Engineer: A phenylalanine juts from a helix at one edge of the site on our target, ribosomal protein L7Ae from Bacillales.

The target sequence is MSNEKARSLNQDSYVIGLKQTTKALMKHNVQMVIIAQDVNIHILSKVLSLAFETGVPIDFRPTRQELGSHYGIEVNATVVALLK

The starting minibinder is QNNEFTRQATKRLIRIFRLLQKLRRDKGGKENEEIRRFFKKEAKRLLKELEKADEDDDEEKDEKKAIKKIAKIIIRAVEKMAQ

In silico complex, binder last:
Amino acid sequence: MSNEKARSLNQDSYVIGLKQTTKALMKHNVQMVIIAQDVNIHILSKVLSLAFETGVPIDFRPTRQELGSHYGIEVNATVVALLK
Amino acid sequence: QNNEFTRQATKRLIRIFRLLQKLRRDKGGKENEEIRRFFKKEAKRLLKELEKADEDDDEEKDEKKAIKKIAKIIIRAVEKMAQ
Repeated sequence: MSNEKARSLNQDSYVIGLKQTTKALMKHNVQMVIIAQDVNIHILSKVLSLAFETGVPIDFRPTRQELGSHYGIEVNATVVALLK
Repeated sequence: QNNEFTRQATKRLIRIFRLLQKLRRDKGGKENEEIRRFFKKEAKRLLKELEKADEDDDEEKDEKKAIKKIAKIIIRAVEKMAQ
């Protein structure tokens, strides 16, 4: 399965995970980043740094389970990048 | 490996970051300068608390480094907004 297996429920495309989010941010292809608050602090630190450097807004969800559920993803999601 | 101190520090920094994002969008000008200075002082105070806290193991030391990085991002954000 590709790492982009979930379809967008918001009619926008998105990517899941730190690697894909980082790649999208570096390409300036991200409208917003959404991150779960219960992720490992190192992941949180990296995402905050990248979003700040690129000027992309961040939204927060309480848990990985809630973030995954909100986007119809079968697995827990640490971070989601909403693409432009 | 996480203790209560690092968990509370993380929550405080996330709240500060969310409020700074809102201030950045509103461009509130001079009346927001005192609020921005307050958040900068909070982030600096947390850095000092992290320096004073003893770490129990290498995992806690690495977590403190990550939290310090977030606090420094907040400080840089406030300084950039002042210009």

How do they meet?

Analyst: The structures and binding effects here are all computed, so treat them as plausible estimates rather than measurements. That phenylalanine is target F52, on a helix that also carries I41, H42, L44, S45, L48 and S49. Beside it lie target strand residues I58 and F60, and Q37 in a loop. The binder lays its first and third helices over this largely hydrophobic surface.

Engineer: The first trial is A53→M, in a binder loop with no steady target contact. What happens?

Analyst: Predicted affinity rises, and this becomes the working design. The methionine makes no steady contact either, and binder E63 stops packing on target I41, so the contacts don't explain the gain.

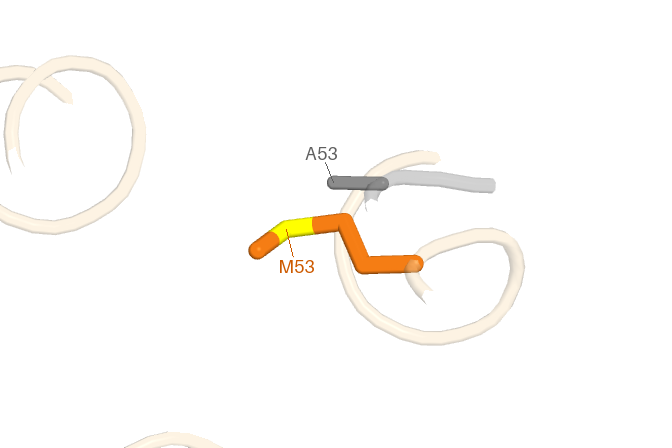
Binder A53→M, with no target residue close enough to draw; close-ups show the old side chain in gray, the new in orange and target residues in blue. In every panel, a dashed line is a polar contact in that particular model; the description keeps to bonds found in a majority of the models.

Engineer: And K11→Q, in the binder's first helix, where the lysine has no lasting hold on the target?

Analyst: Computed binding is about the same. The glutamine only grazes target Q37, probably too lightly to matter, and K11 stays.

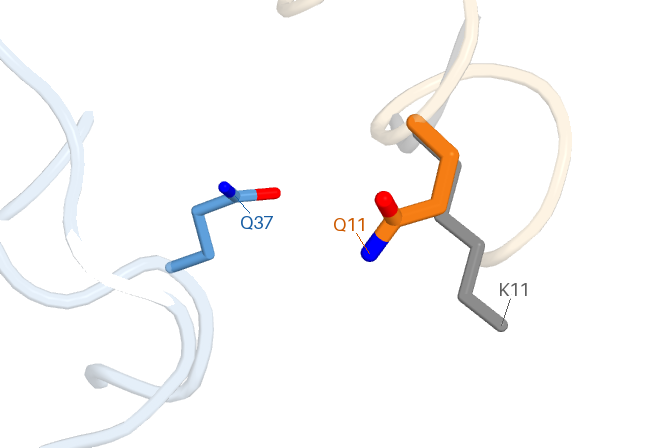
Binder K11→Q beside target Q37.

Engineer: Binder A77, in the third helix, rests against target F52. What about A77→E?

Analyst: It is predicted to bind worse, so the alanine remains. The model cannot place this variant reliably. A longer, charged side chain may be hard to fit near the ring in this design, but that is a guess.

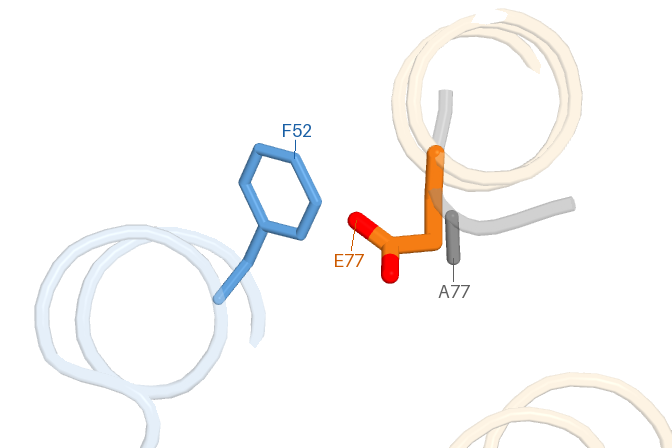
Binder A77→E beside target F52.

Engineer: What does I74→V do? That isoleucine, also in the binder's third helix, has no regular target partner.

Analyst: Predicted binding hardly moves, and I74 stays. The valine has no partner either. Binder I70 picks up target I41 while binder F17 lets go of target F60, shifts that may offset each other.

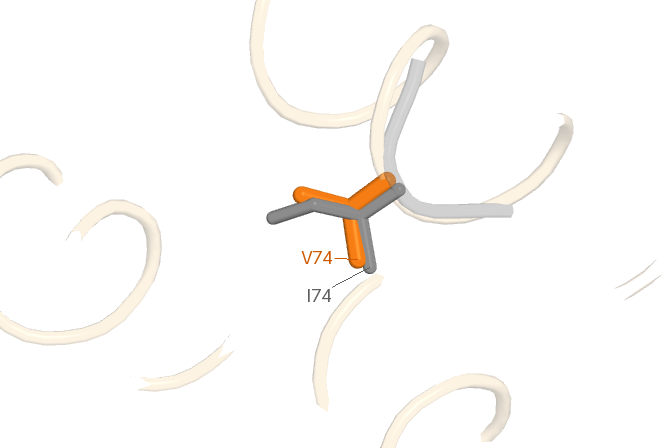
Binder I74→V, with no target residue near enough to show.

Engineer: Now F17→T/I70→A/I73→T. Binder F17 lies against target L48, I58 and F60; binder I70 against target L44, S45 and L48; and binder I73 against target L48, S49 and F52.

Analyst: Predicted binding is stronger, and all three enter the working design. Binder T17 keeps target L48 and F60, binder A70 keeps target S45, and binder T73 keeps target L48 and F52. Binder R76 leaves target F52, but binder T6 and E63 now pack on target I41, and the backbone of binder A66 hydrogen-bonds to target S45. Smaller side chains may let the helices settle closer, though no single substitution can take the credit.

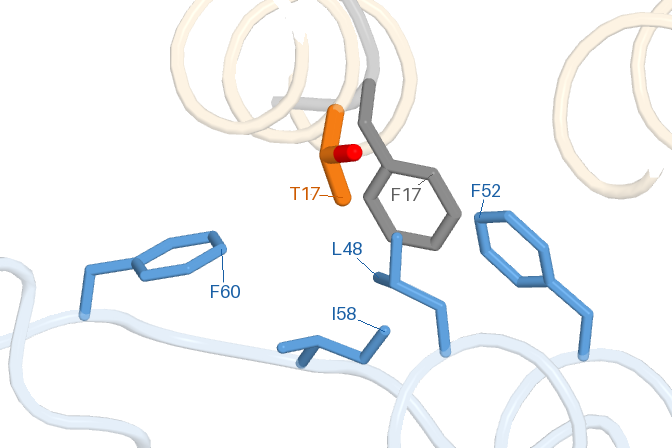
Binder F17→T with target L48, F52, I58 and F60.

Engineer: How about E63→A/K69→R/A77→S? Binder E63 leans on target I41, binder K69 brushes target S45 and S49, and binder A77 meets target F52.

Analyst: Computed binding goes down sharply, and the set is dropped. Binder A63 only skims target I41 and H42, while R69 and S77 touch what their predecessors did. Binder T10 replaces T6 on target I41, and binder L13 replaces T17 and T73 on target L48, with T17 reaching target F52. A weaker hold at 63 may let the binder shift, but the effects can't be separated.

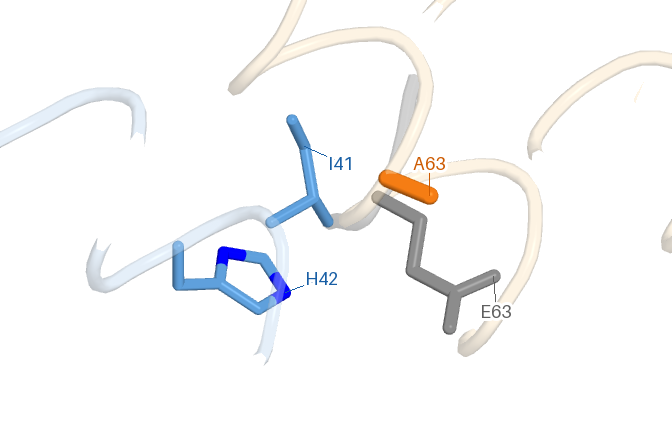
Binder E63→A with target I41 and H42.

Engineer: What if that same glutamate on target I41 is changed alone, by E63→P?

Analyst: Predicted affinity falls, so E63 stays. Proline makes only glancing contact with target I41 and H42. It lacks glutamate's reach and charge, and it constrains the helix backbone; any of these could contribute.

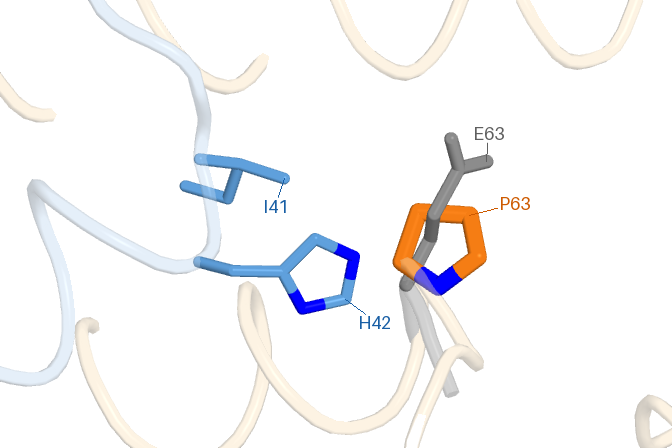
Binder E63→P with target I41 and H42.

Engineer: Binder A66 nestles against target I41 and H42, with its backbone bonded to target S45. How does A66→N fare?

Analyst: It is predicted to bind far worse and is not kept. No dependable placement emerges for it. The alanine probably occupies a tight spot where a larger, polar amide won't fit.

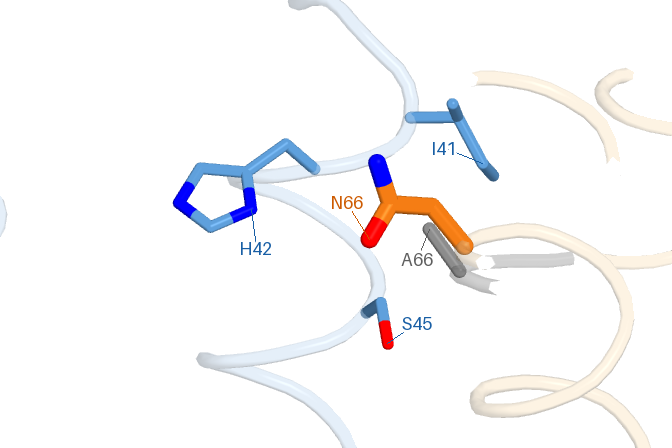
Binder A66→N with target I41, H42 and S45.

Engineer: Take L13→Y/Q21→F/I74→M. Binder L13 grazes target I41 and L44, binder Q21 sits on target I58, and binder I74 just reaches target F52.

Analyst: Predicted binding is weaker, and the working design stands. Binder Y13 spreads over target I41, S45 and L48, binder F21 covers target A51, F52 and I58, and M74 makes no steady contact. Binder L20 gains target F52, and binder R24 bonds to the backbone of target V56. However, binder T6 and A66 lose target I41, and binder T17 loses target F60. The new rings may build contacts at the expense of a better fit elsewhere.

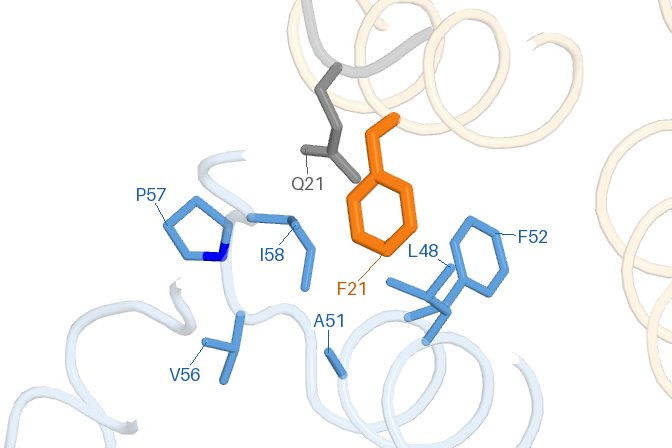
Binder Q21→F with target L48, A51, F52, V56, P57 and I58.

Engineer: And L13→I/I14→A/R18→Y, all in the binder's first helix? L13 skims target I41 and L44, I14 spans target Q37, L44 and F60, and R18 lies along target F60.

Analyst: Predicted affinity falls steeply, so none is retained. Binder I13 packs on target L44 and binder Y18 on target F60, but binder A14 holds only target F60. Removing the isoleucine's bulk may leave a hollow, although the other substitutions could share the blame.

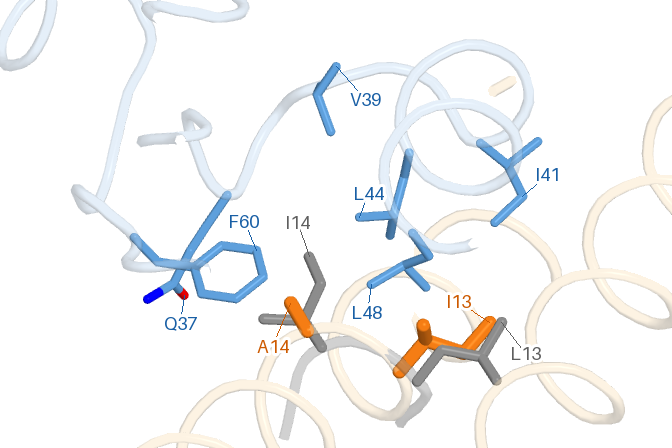
Binder I14→A/L13→I with target Q37, V39, I41, L44, L48 and F60.

Engineer: What comes of R18→L/D62→L/I67→F? Binder R18 contacts target F60, binder D62 brushes target H42, and binder I67 presses on target I41.

Analyst: Computed binding is essentially unchanged, and the working design stays. Each new residue keeps its predecessor's partner, while binder T6 and E63 lose target I41 and binder I14 loses target L44. The added hydrophobic surface may merely balance those losses.

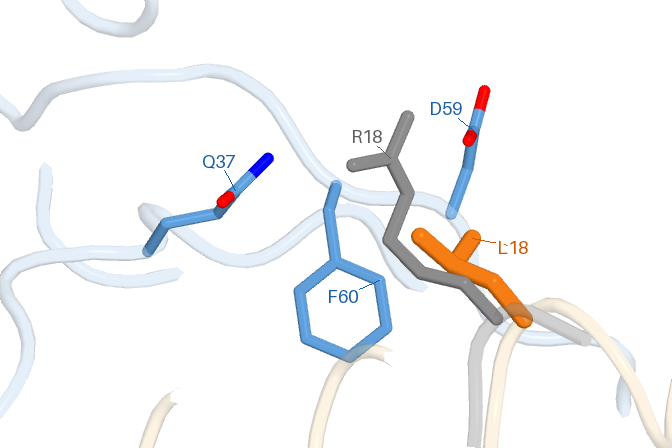
Binder R18→L with target Q37, D59 and F60.

Engineer: Binder T17 touches target L48 and F60. What does T17→Y give?

Analyst: Much weaker predicted binding, so the threonine stays. The tyrosine keeps both partners and adds target F52, and binder T73 hydrogen-bonds to target S49. But T73 leaves target L48, and binder T10 takes over from T6 on target I41. The starting design had a ring here too, so one can fit, but it may disturb the arrangement that the smaller residues allow.

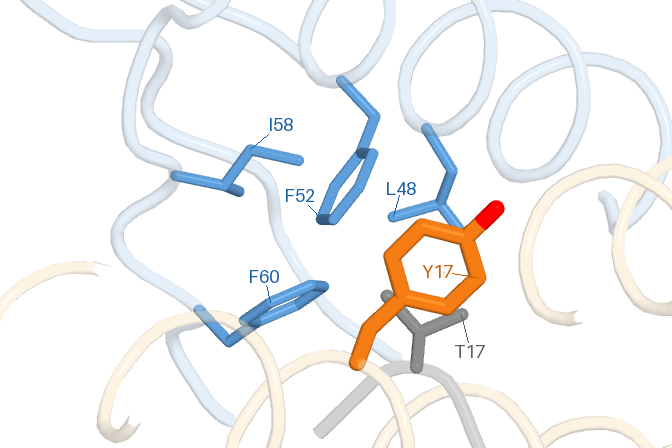
Binder T17→Y with target L48, F52, I58 and F60.

Engineer: A77→E comes up again on the current working design, where the alanine still lies against target F52. What is the result?

Analyst: Predicted affinity rises, and E77 is carried forward. The glutamate packs on target F52, plausibly through its methylene groups. The same substitution lowered predicted affinity before F17→T/I70→A/I73→T, so that trimming may have made room for it.

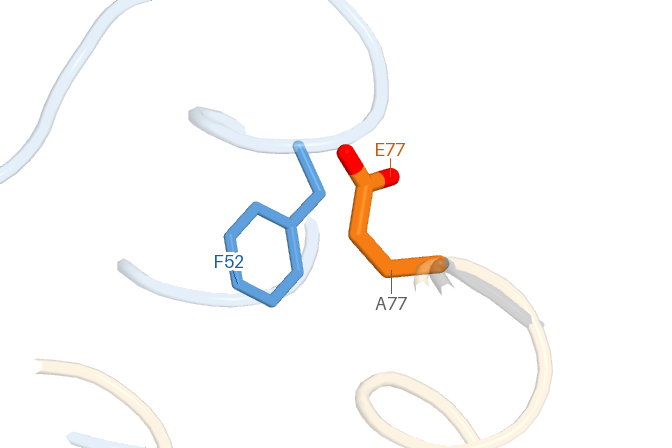
Binder A77→E next to target F52.

Engineer: What about K27→P, at a binder loop position without steady target contact?

Analyst: There is no real change in predicted binding, and K27 remains. The proline also stays clear of the target, and the loop apparently tolerates it.

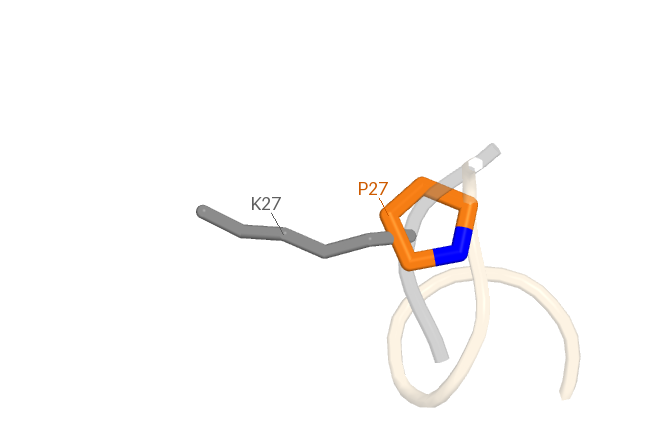
Binder K27→P, with no target residue within drawing range.

Engineer: Consider I14→F/I67→Q/K69→R. Binder I14 packs against target Q37, L44 and F60, binder I67 against target I41, and binder K69 lightly touches target S45 and S49.

Analyst: This is predicted to bind much worse and is set aside. Binder F14 adds target I35 and V39, while Q67 and R69 keep the same partners. Binder I74 reaches target L48, and binder T10 again replaces T6 on target I41. The ring may be too large, or glutamine too polar for target I41; this trial can't tell us which.

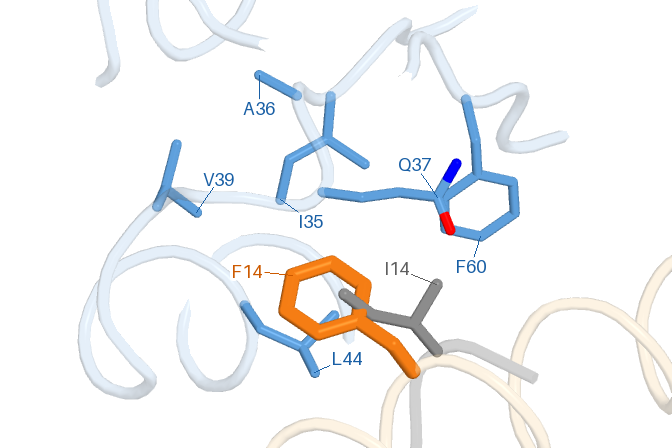
Binder I14→F with target I35, A36, Q37, V39, L44 and F60.

Engineer: And I67→L alone, at that same contact with target I41?

Analyst: Computed binding goes down a long way, so I67 stays. Leucine still meets target I41, but binder T6 no longer does. Side-chain shape may matter, since these residues are isomers. Yet the set containing I67→F also lost that T6 contact with no net predicted cost, so the contacts don't fully explain the drop.

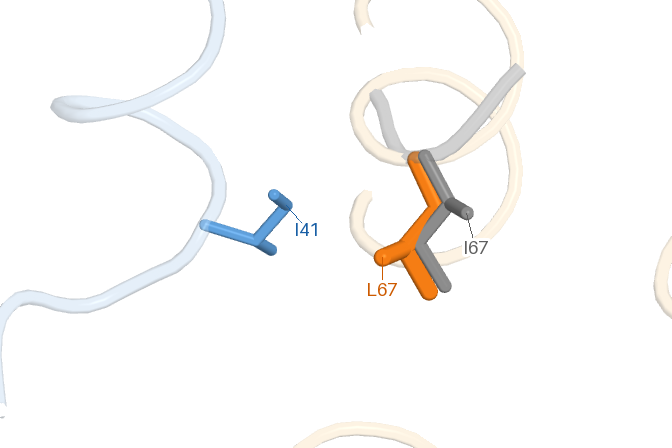
Binder I67→L beside target I41.

Engineer: How does N2→P/E33→R/E63→D fare? Binder N2, in a loop, and E33, in the second helix, have no steady target contacts, and binder E63 rests on target I41.

Analyst: Predicted binding is stronger, and all three are kept. Binder P2 and R33 make no steady contact, while binder D63 trades packing on target I41 for a hydrogen bond to target H42. The shorter acid may be well placed for the histidine, though the other substitutions could help indirectly.

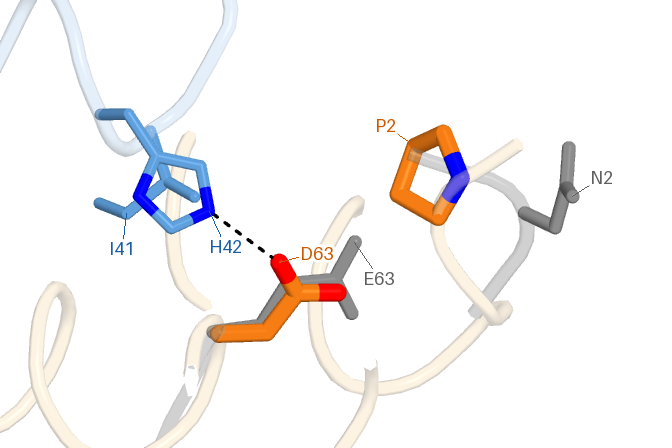
Binder E63→D/N2→P with target I41 and H42.

Engineer: Which design comes out best overall?

Analyst: That one, carrying N2→P/F17→T/E33→R/A53→M/E63→D/I70→A/I73→T/A77→E. It is predicted to bind far better than the start, with a confidently modelled interface.

Its sequence is QPNEFTRQATKRLIRITRLLQKLRRDKGGKENREIRRFFKKEAKRLLKELEKMDEDDDEEKDDKKAIKKAAKTIIREVEKMAQ

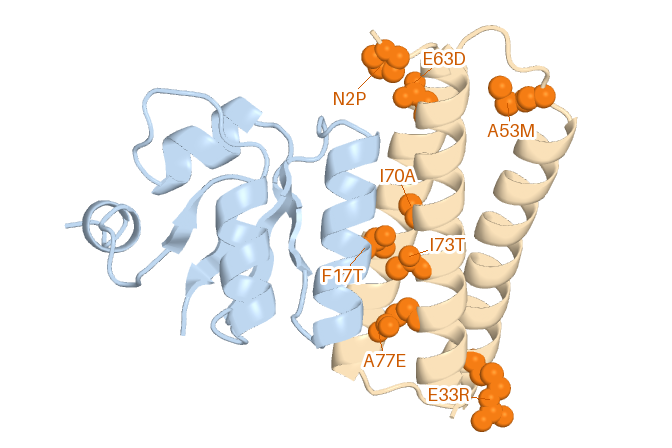
The whole final complex, with the target pale blue, the binder pale orange and side chains that differ from the start as orange spheres.

Engineer: So what does this target want from a binder?

Analyst: The predictions favor a close fit over added bulk. Around target I41 and H42, they favor a small A66 and a branched I67 on the binder, accompanied by T6 and a hydrogen-bonding D63. Along the binder's first helix, a medium-sized hydrophobic I14 covers target Q37, L44 and F60, R18 lies on target F60, and Q21 bonds to the backbone of target I58. Compact binder residues T17, A70 and T73 are favored as a group over target S45, L48 and F52, and in that setting binder E77 suits target F52.

On the binder, the predictions argue against tyrosine at 17, proline at 63, asparagine at 66 and leucine at 67. Shrinking or enlarging I14 and adding rings at 13 and 21 also look unfavorable, though those were tried only alongside other substitutions.